# Sequence edits in a minibinder against a Clostridium zinc ribbon protein

The target was a zinc ribbon domain-containing protein from Clostridium.

Target sequence: MDFKSEFYKIQEAVESLKDSENKEIIKSLLLLIDNLNDKVEGIQVNVETIQENVEFLDNDISEIQEDLFEEVSIEDLEDIEDDFKEVTCTKCNKPIFIESSALESGISIPCPFCGENIN

Starting minibinder: SRPERRLRRLLIKAYFRLMRLRRAVREGGSREAVEYLRNRVLSILDAIEEYARRNGIPMRRRERILEKSRRVARRLRQ

Backbone model:
């Protein structure tokens, strides 16, 4: 349903009503509804912008990872498992892989899923 | 060589920090988690650049990595 088409249809009907206190209340409600629709449209644009930004970030991060990977060998990968530890988030109960050095630092580490500090 | 092997180990760590950042971005991680991971990525990329420069180790994709990293950092500030 096209909001503006229905809005103008109702607005025209309201203008044909006999002048009254009720007519003015209805006109005020129509203005409020129109303003609300403008806000919804703004939110929709913001969501689209956010989705585009996520897609750009995802692509750029992936390309950085590819460039980094071209600098290493399979032999270099063998030692990496020792640098990480699996920790279960106490709030959301999901497994998180954390660098051992970050755990040893004592700095607050937010859970990537729920945002609560895991330490 | 030892300096080159150490640089490659830093590159692998950066790869995994980016993997976690990418996941947080795709899954709508909290602002706190994204900022933490962003800072972890930036710090290791700075360390990599400094280490490569100090030891005279060429990186084939250095400029591509730096340019895209700055762009990512800019977008995540918001």
């Amino acid at each position: 349903m096209d909001f503006k088409s229905e809005f103008y249809k109702i607005q025209e009907a309201v203008e044909s009503l006999k002048d009254s206190e009720n007519k003015e209340i209805i006109k005020s409600l129509l203005l409020l509804i129109d303003n609300l629709n403008d806000k919804v449209e703004g939110i929709q644009v913001n969501v689209e912008t956010i989705q585009e930004n996520v897609e750009f970030l995802d692509n750029d991060i992936s390309e950085i990872q590819e460039d980094l990977f071209e600098e290493v060998s399979i032999e270099d990968l063998e030692d990496i498992e020792d640098d990480f530890k699996e920790v279960t988030c106490t709030k959301c109960n999901k497994p998180i892989f954390i660098e051992s050095s970050a755990l040893e630092s004592g700095i607050s580490i937010p859970c990537p899923f729920c945002g609560e500090n895991i330490n | 060589s030892r300096p080159e092997r150490r640089l490659r180990r830093l590159l692998i760590k950066a790869y995994f920090r980016l993997m976690r950042l990418r996941r947080a971005v795709r899954e709508g991680g909290s602002r706190e988690a994204v900022e933490y991971l962003r800072n972890r990525v930036l710090s290791i990329l700075d360390a990599i650049e400094e280490y490569a420069r100090r030891n005279g180790i060429p990186m084939r994709r250095r400029e591509r990595i730096l340019e895209k990293s700055r762009r990512v950092a800019r977008r995540l500030r918001q």

All structures and effects reported here were computed predictions rather than measurements.

## Trial 1

K68L brought a large predicted improvement in binding over the starting design. In the binder's third helix, K68 had lain against target E63 and I64 and formed salt bridges with E63 and D67. Leucine gave up those bridges, kept contact with E63 and I64, and reached D60. A compact hydrophobic side chain may have covered I64 better than a flexible, charged one, although contacts also shifted along the binder's first helix. This variant became the current lead.

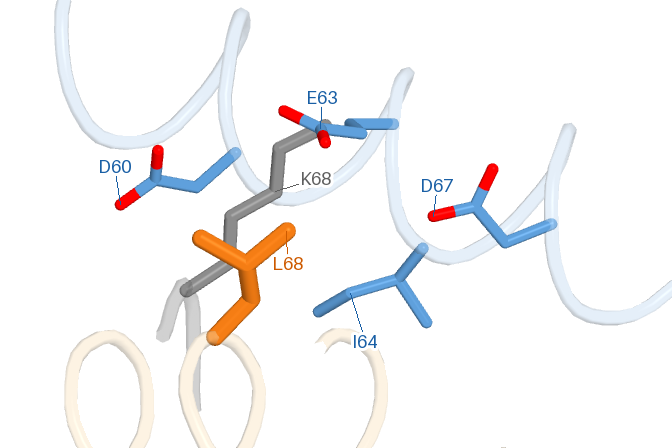
K68L beside target D60, E63, I64 and D67, with the old side chain gray, the new one orange and target residues blue. Here and below, any dashes link polar atoms that lie close in one sampled model; some don't hold up in repeat predictions, and the text doesn't count them.

## Trial 2

Modeling suggested that R9K, R22I and R62S together greatly loosened binding relative to the current lead. Binder R9 had engaged target D79, I80 and D83, R22 had rested against I61, and R62 had formed a salt bridge with E71. The variant could not be placed reliably on the target. Removing two positive charges opposite an acidic surface was a plausible cause, but the edits could not be separated.

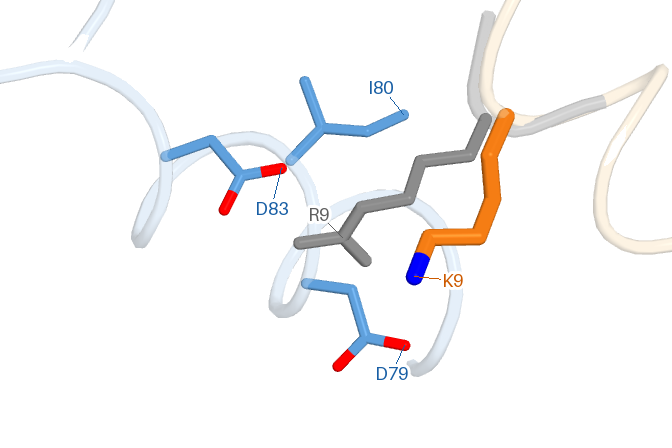
R9K with target D79, I80 and D83.

## Trial 3

L18A appeared to leave predicted affinity much lower. L18, in the binder's first helix, had only grazed target I64, yet the alanine variant had no dependable binding mode. So slight a contact did not explain the loss; the leucine may have supported the packing of the binder's own helices.

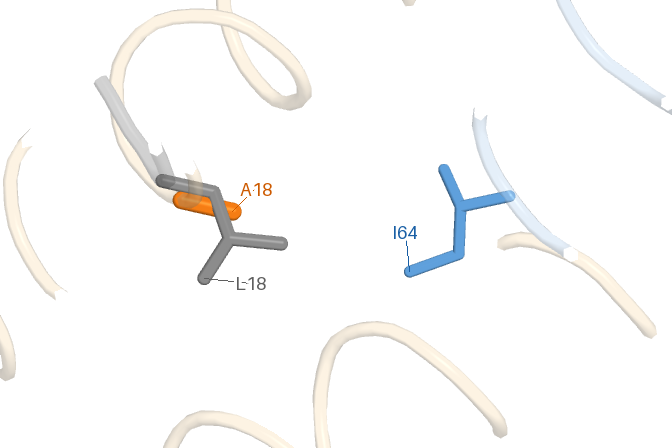
L18A with target I64.

## Trial 4

R9K with R40M made little difference to predicted binding, and the current lead was retained. Lysine at binder position 9 preserved the salt bridge to target D83 and the contact with I80, though not the hydrogen bond to the D79 backbone. M40 lost the bridge to target E99, and binder R5 lost its bridge to D79. Either basic residue therefore seemed adequate at position 9, making R9K alone an unlikely explanation for trial 2.

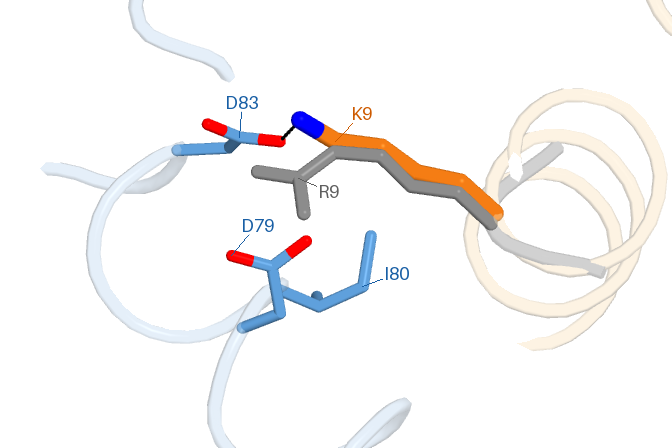
R9K near target D79, I80 and D83.

## Trial 5

The modeled complex suggested that R40M alone left binding essentially unchanged, so the edit was not adopted. Uncharged methionine in the binder's second helix could not replace the salt bridge to target E99 and found no lasting partner. In this design the bridge seemed dispensable, perhaps because binder R17 could also pair with E99.

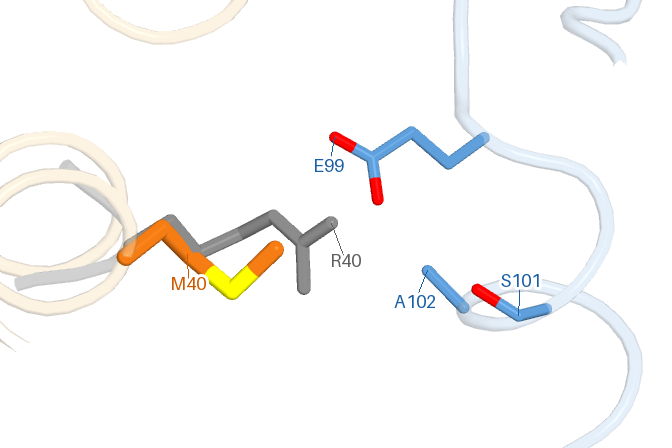
R40M with target E99, S101 and A102.

## Trial 6

Y15Q was expected to leave affinity far lower. From the binder's first helix, Y15 had hydrogen-bonded to target Q65 and lain against Q65, L68 and F69. With glutamine, no convincing complex emerged. Glutamine can form hydrogen bonds but lacks a broad aromatic face, so coverage of the hydrophobic L68 and F69 was probably the missing contribution.

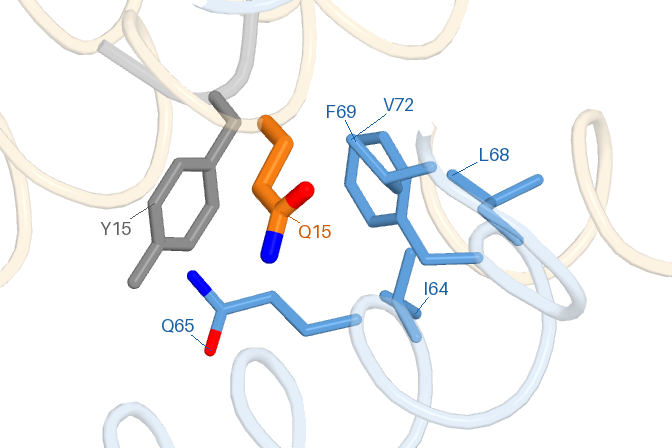
Y15Q with target I64, Q65, L68, F69 and V72.

## Trial 7

Y36L with R71L caused a large predicted impairment. Y36, in the binder's second helix, had covered I109 and P110 in a target loop, while R71, in the third, had paired with target D60. The variant's position on the target was uncertain. Aromatic rings stack well against proline, and leucine cannot form a salt bridge, so either substitution could have been responsible.

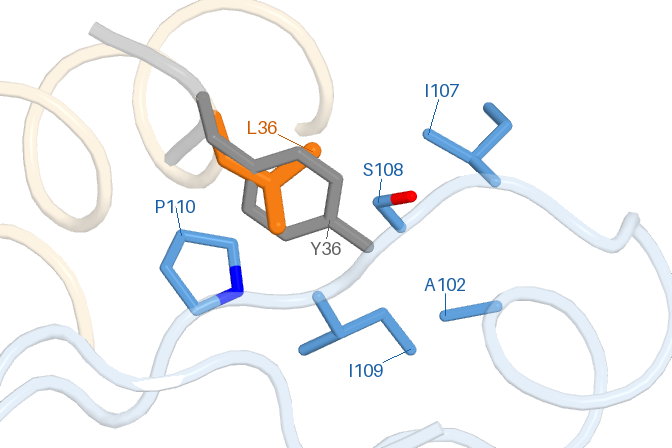
Y36L with target A102, I107, S108, I109 and P110.

## Trial 8

Modeling indicated that R6E, I12L and L37S tightened binding, and all three entered the current lead. Binder I12 had contacted target V72, D76, L77 and I80; leucine kept these and added L68 and F69. Branching farther from the backbone may have let it fill this largely hydrophobic patch more completely.

Binder position 6 had no persistent target contact before or after, S37 gave up a marginal contact with target P112, and binder R20 left target F84. I12L was thus the likeliest contributor, although it was not tested alone.

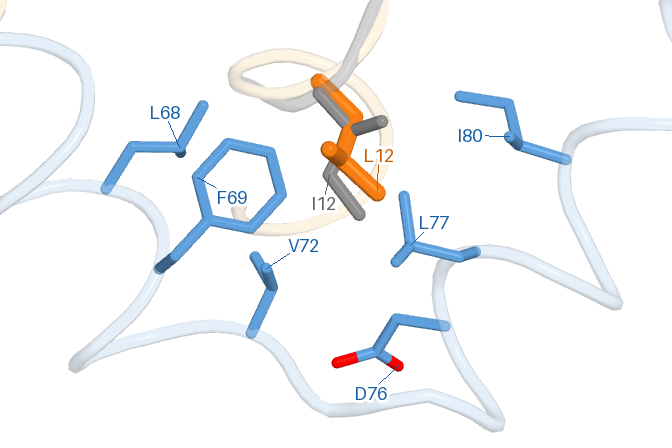
I12L with target L68, F69, V72, D76, L77 and I80.

## Trial 9

R40M, applied to the updated lead, lowered predicted affinity and was set aside. As before, the binder lost its salt bridge to target E99 and the methionine gained nothing in return. The contacts did not explain why a previously neutral edit now carried a cost, but the value of this bridge seemed to depend on the surrounding sequence.

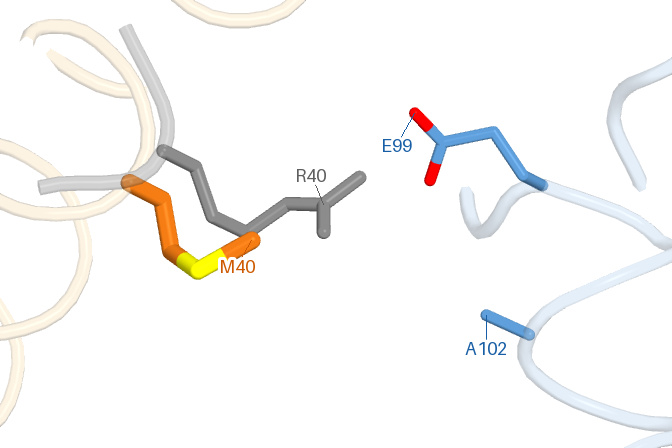
R40M with target E99 and A102.

## Trial 10

L12R, R17Y and R40L produced a severe predicted impairment, with no well-defined complex. The first edit put a charge where binder L12 had nestled among target L68, F69, V72, L77 and I80. The other two removed both of the binder's salt bridges to target E99. Disruption of either site could have contributed.

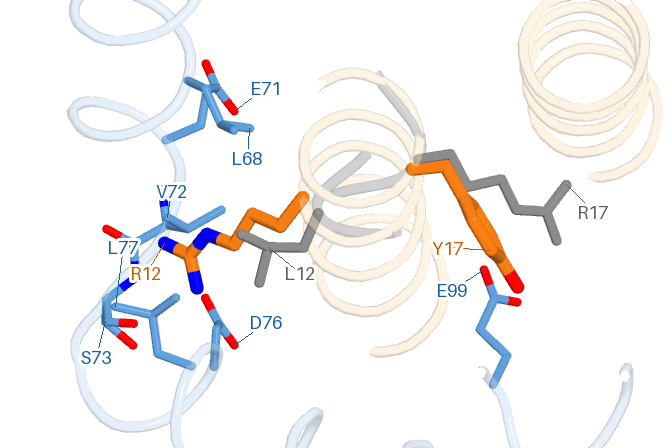
L12R and R17Y, with the variant laid onto the earlier design's pose, beside target L68, E71, V72, D76, L77 and E99.

## Trial 11

The prediction suggested that K13P with R62K loosened binding sharply, leaving no reliable placement. Binder K13 had lain against target I80 and formed a salt bridge with D83, while R62 had paired with E71. R62K conserved the charge. Proline both removed a charge and interrupted backbone hydrogen bonding within the first helix, making it the more likely cause.

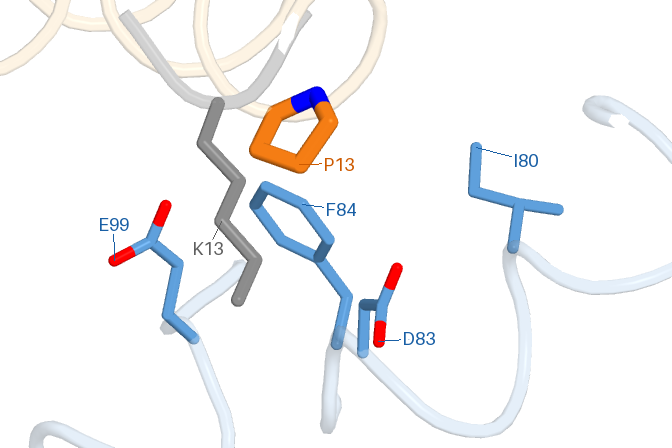
K13P with target I80, D83, F84 and E99.

## Trial 12

A24G with S30K appeared to leave predicted affinity much lower. Binder A24 had touched target P112, a contact glycine did not maintain. In the adjoining binder loop, S30 had skimmed target G115, whereas lysine met C114. Binder K13, F16 and A33 also lost contacts with target I80, F84 and P110, respectively. Glycine may have destabilized the helix, or lysine may have displaced the binder from the target loop.

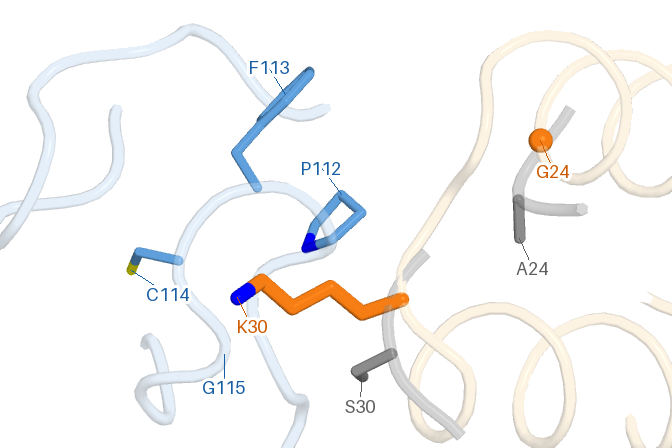
S30K and A24G with target P112, F113, C114 and G115.

## Trial 13

M19H, S30V and R71F together gave a large predicted loss of binding. Binder M19 had rested on target I61, S30 had lightly touched G115, and R71 had bridged to D60. No trustworthy arrangement was found for the variant. The edits put a polar ring against a hydrophobic residue, added branching in a loop and removed a charge pair, and their individual costs remained unknown.

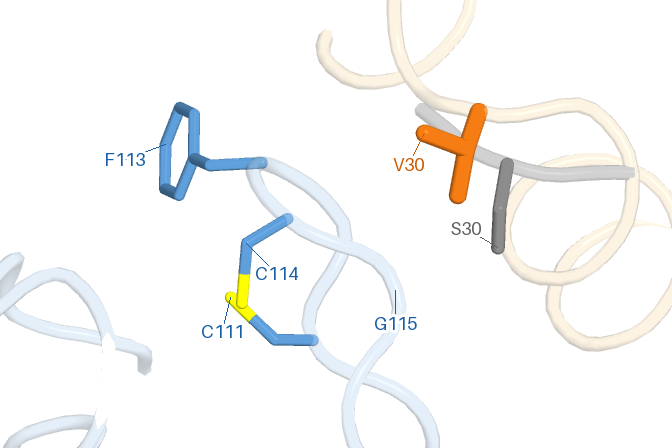
S30V with target C111, F113, C114 and G115.

## Trial 14

Modeling suggested that K13A, I65A and L76W greatly weakened binding, to the point that the binder had no clear position. The alanines removed the side chains through which binder K13 had engaged target I80 and D83, and binder I65 had engaged target D67 and L68. Tryptophan added bulk where binder L76 had just reached target L57. Lost packing, lost charge or crowding could each have mattered.

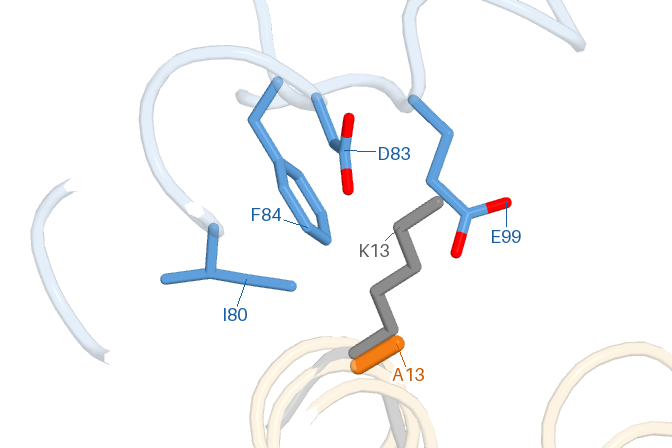
K13A with target I80, D83, F84 and E99.

## Trial 15

R9K with L12R was expected to leave affinity far lower, and again no credible complex formed. Binder R9 had contacted target I80 and D83, a role lysine had filled in trial 4. Suspicion therefore fell on L12R, as was possible in trial 10. Despite the nearby target D76, the patch around L77 and I80 seemed too hydrophobic to accommodate arginine.

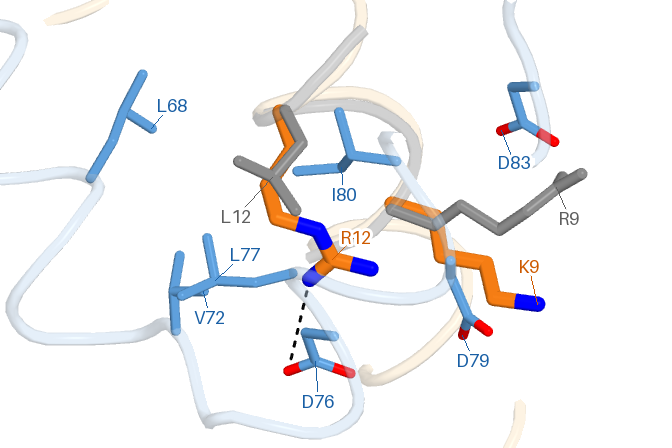
L12R and R9K with target L68, V72, D76, L77, D79, I80 and D83.

## Trial 16

S69N caused a large predicted impairment. S69, in the binder's third helix, had only brushed target I64, and asparagine made no consistent contact. Elsewhere, binder Y15 lost its hydrogen bond to target Q65 and its contact with F69, and R9 left I80. Binder L11, L18 and R26 gained contacts with target L68, I61 and V54, respectively. The larger side chain may have shifted the binder's helices into a less favorable fit.

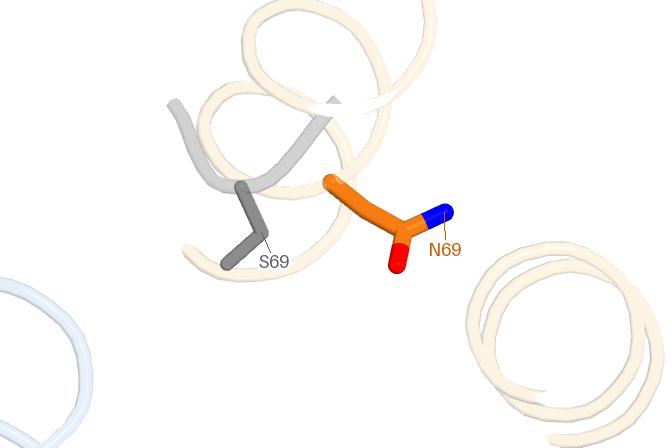
S69N, with the old binder laid onto the new pose and no target residue close enough to be drawn.

## Trial 17

The modeled complex suggested that R20M with A33G tightened binding, and both edits were kept. Binder R20 had contacted target P112; methionine retained that contact and added F113, a good partner for a flexible hydrophobic side chain. Where binder A33 had rested on target P110, glycine lightly touched P110, C111 and P112.

Three further interactions appeared: binder R23 hydrogen-bonded to the target P95 backbone, E27 formed a salt bridge with target K94, and S30 made a backbone-to-backbone hydrogen bond with target F113. The two edits may have let the target loop settle closer, though neither could be credited individually.

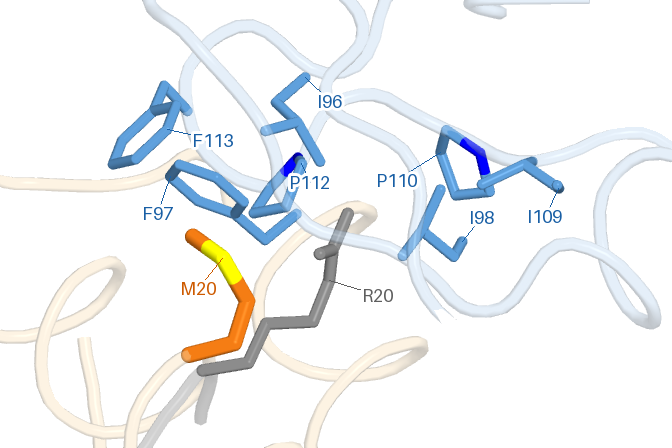
R20M with target I96, F97, I98, I109, P110, P112 and F113.

## The final design and the target's preferences

The best design overall came from trial 17. It carried R6E, I12L, R20M, A33G, L37S and K68L, had a confidently modeled interface, and was predicted to bind far better than the starting design.

Final minibinder: SRPERELRRLLLKAYFRLMMLRRAVREGGSREGVEYSRNRVLSILDAIEEYARRNGIPMRRRERILELSRRVARRLRQ

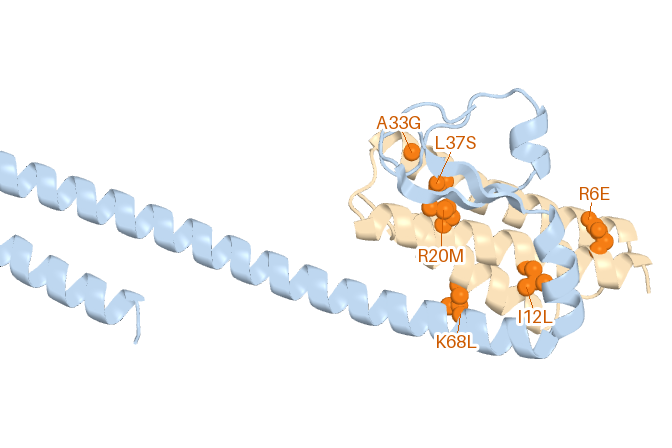
The final complex, with the target pale blue, the binder pale orange and side chains differing from the start as orange spheres.

The predictions favored nonpolar coverage of the target's helices. Binder L12 and Y15 shared the patch around target L68 and F69, binder F16 covered I80 and F84, and binder L68 lay against I64. Single edits supported leucine over lysine at binder position 68 and tyrosine over glutamine at 15. At the target loop spanning I109 to G115, the favored design presented an aromatic Y36, a hydrophobic M20 and small residues at 24, 30 and 33, although this evidence came from combined edits.

Around these patches, the predictions favored basic binder residues opposite target acids: R8 with D76, R9 and K13 with D83, R17 and R40 with E99, R62 with E71, and R71 with D60. Individual bridges were sometimes expendable, and lysine was tolerated at position 9.

The predictions argued against arginine at binder position 12, proline within the first helix, alanine at 18 and asparagine at 69. The last two positions hardly touched the target, suggesting that the residues holding the binder in shape also needed to be preserved.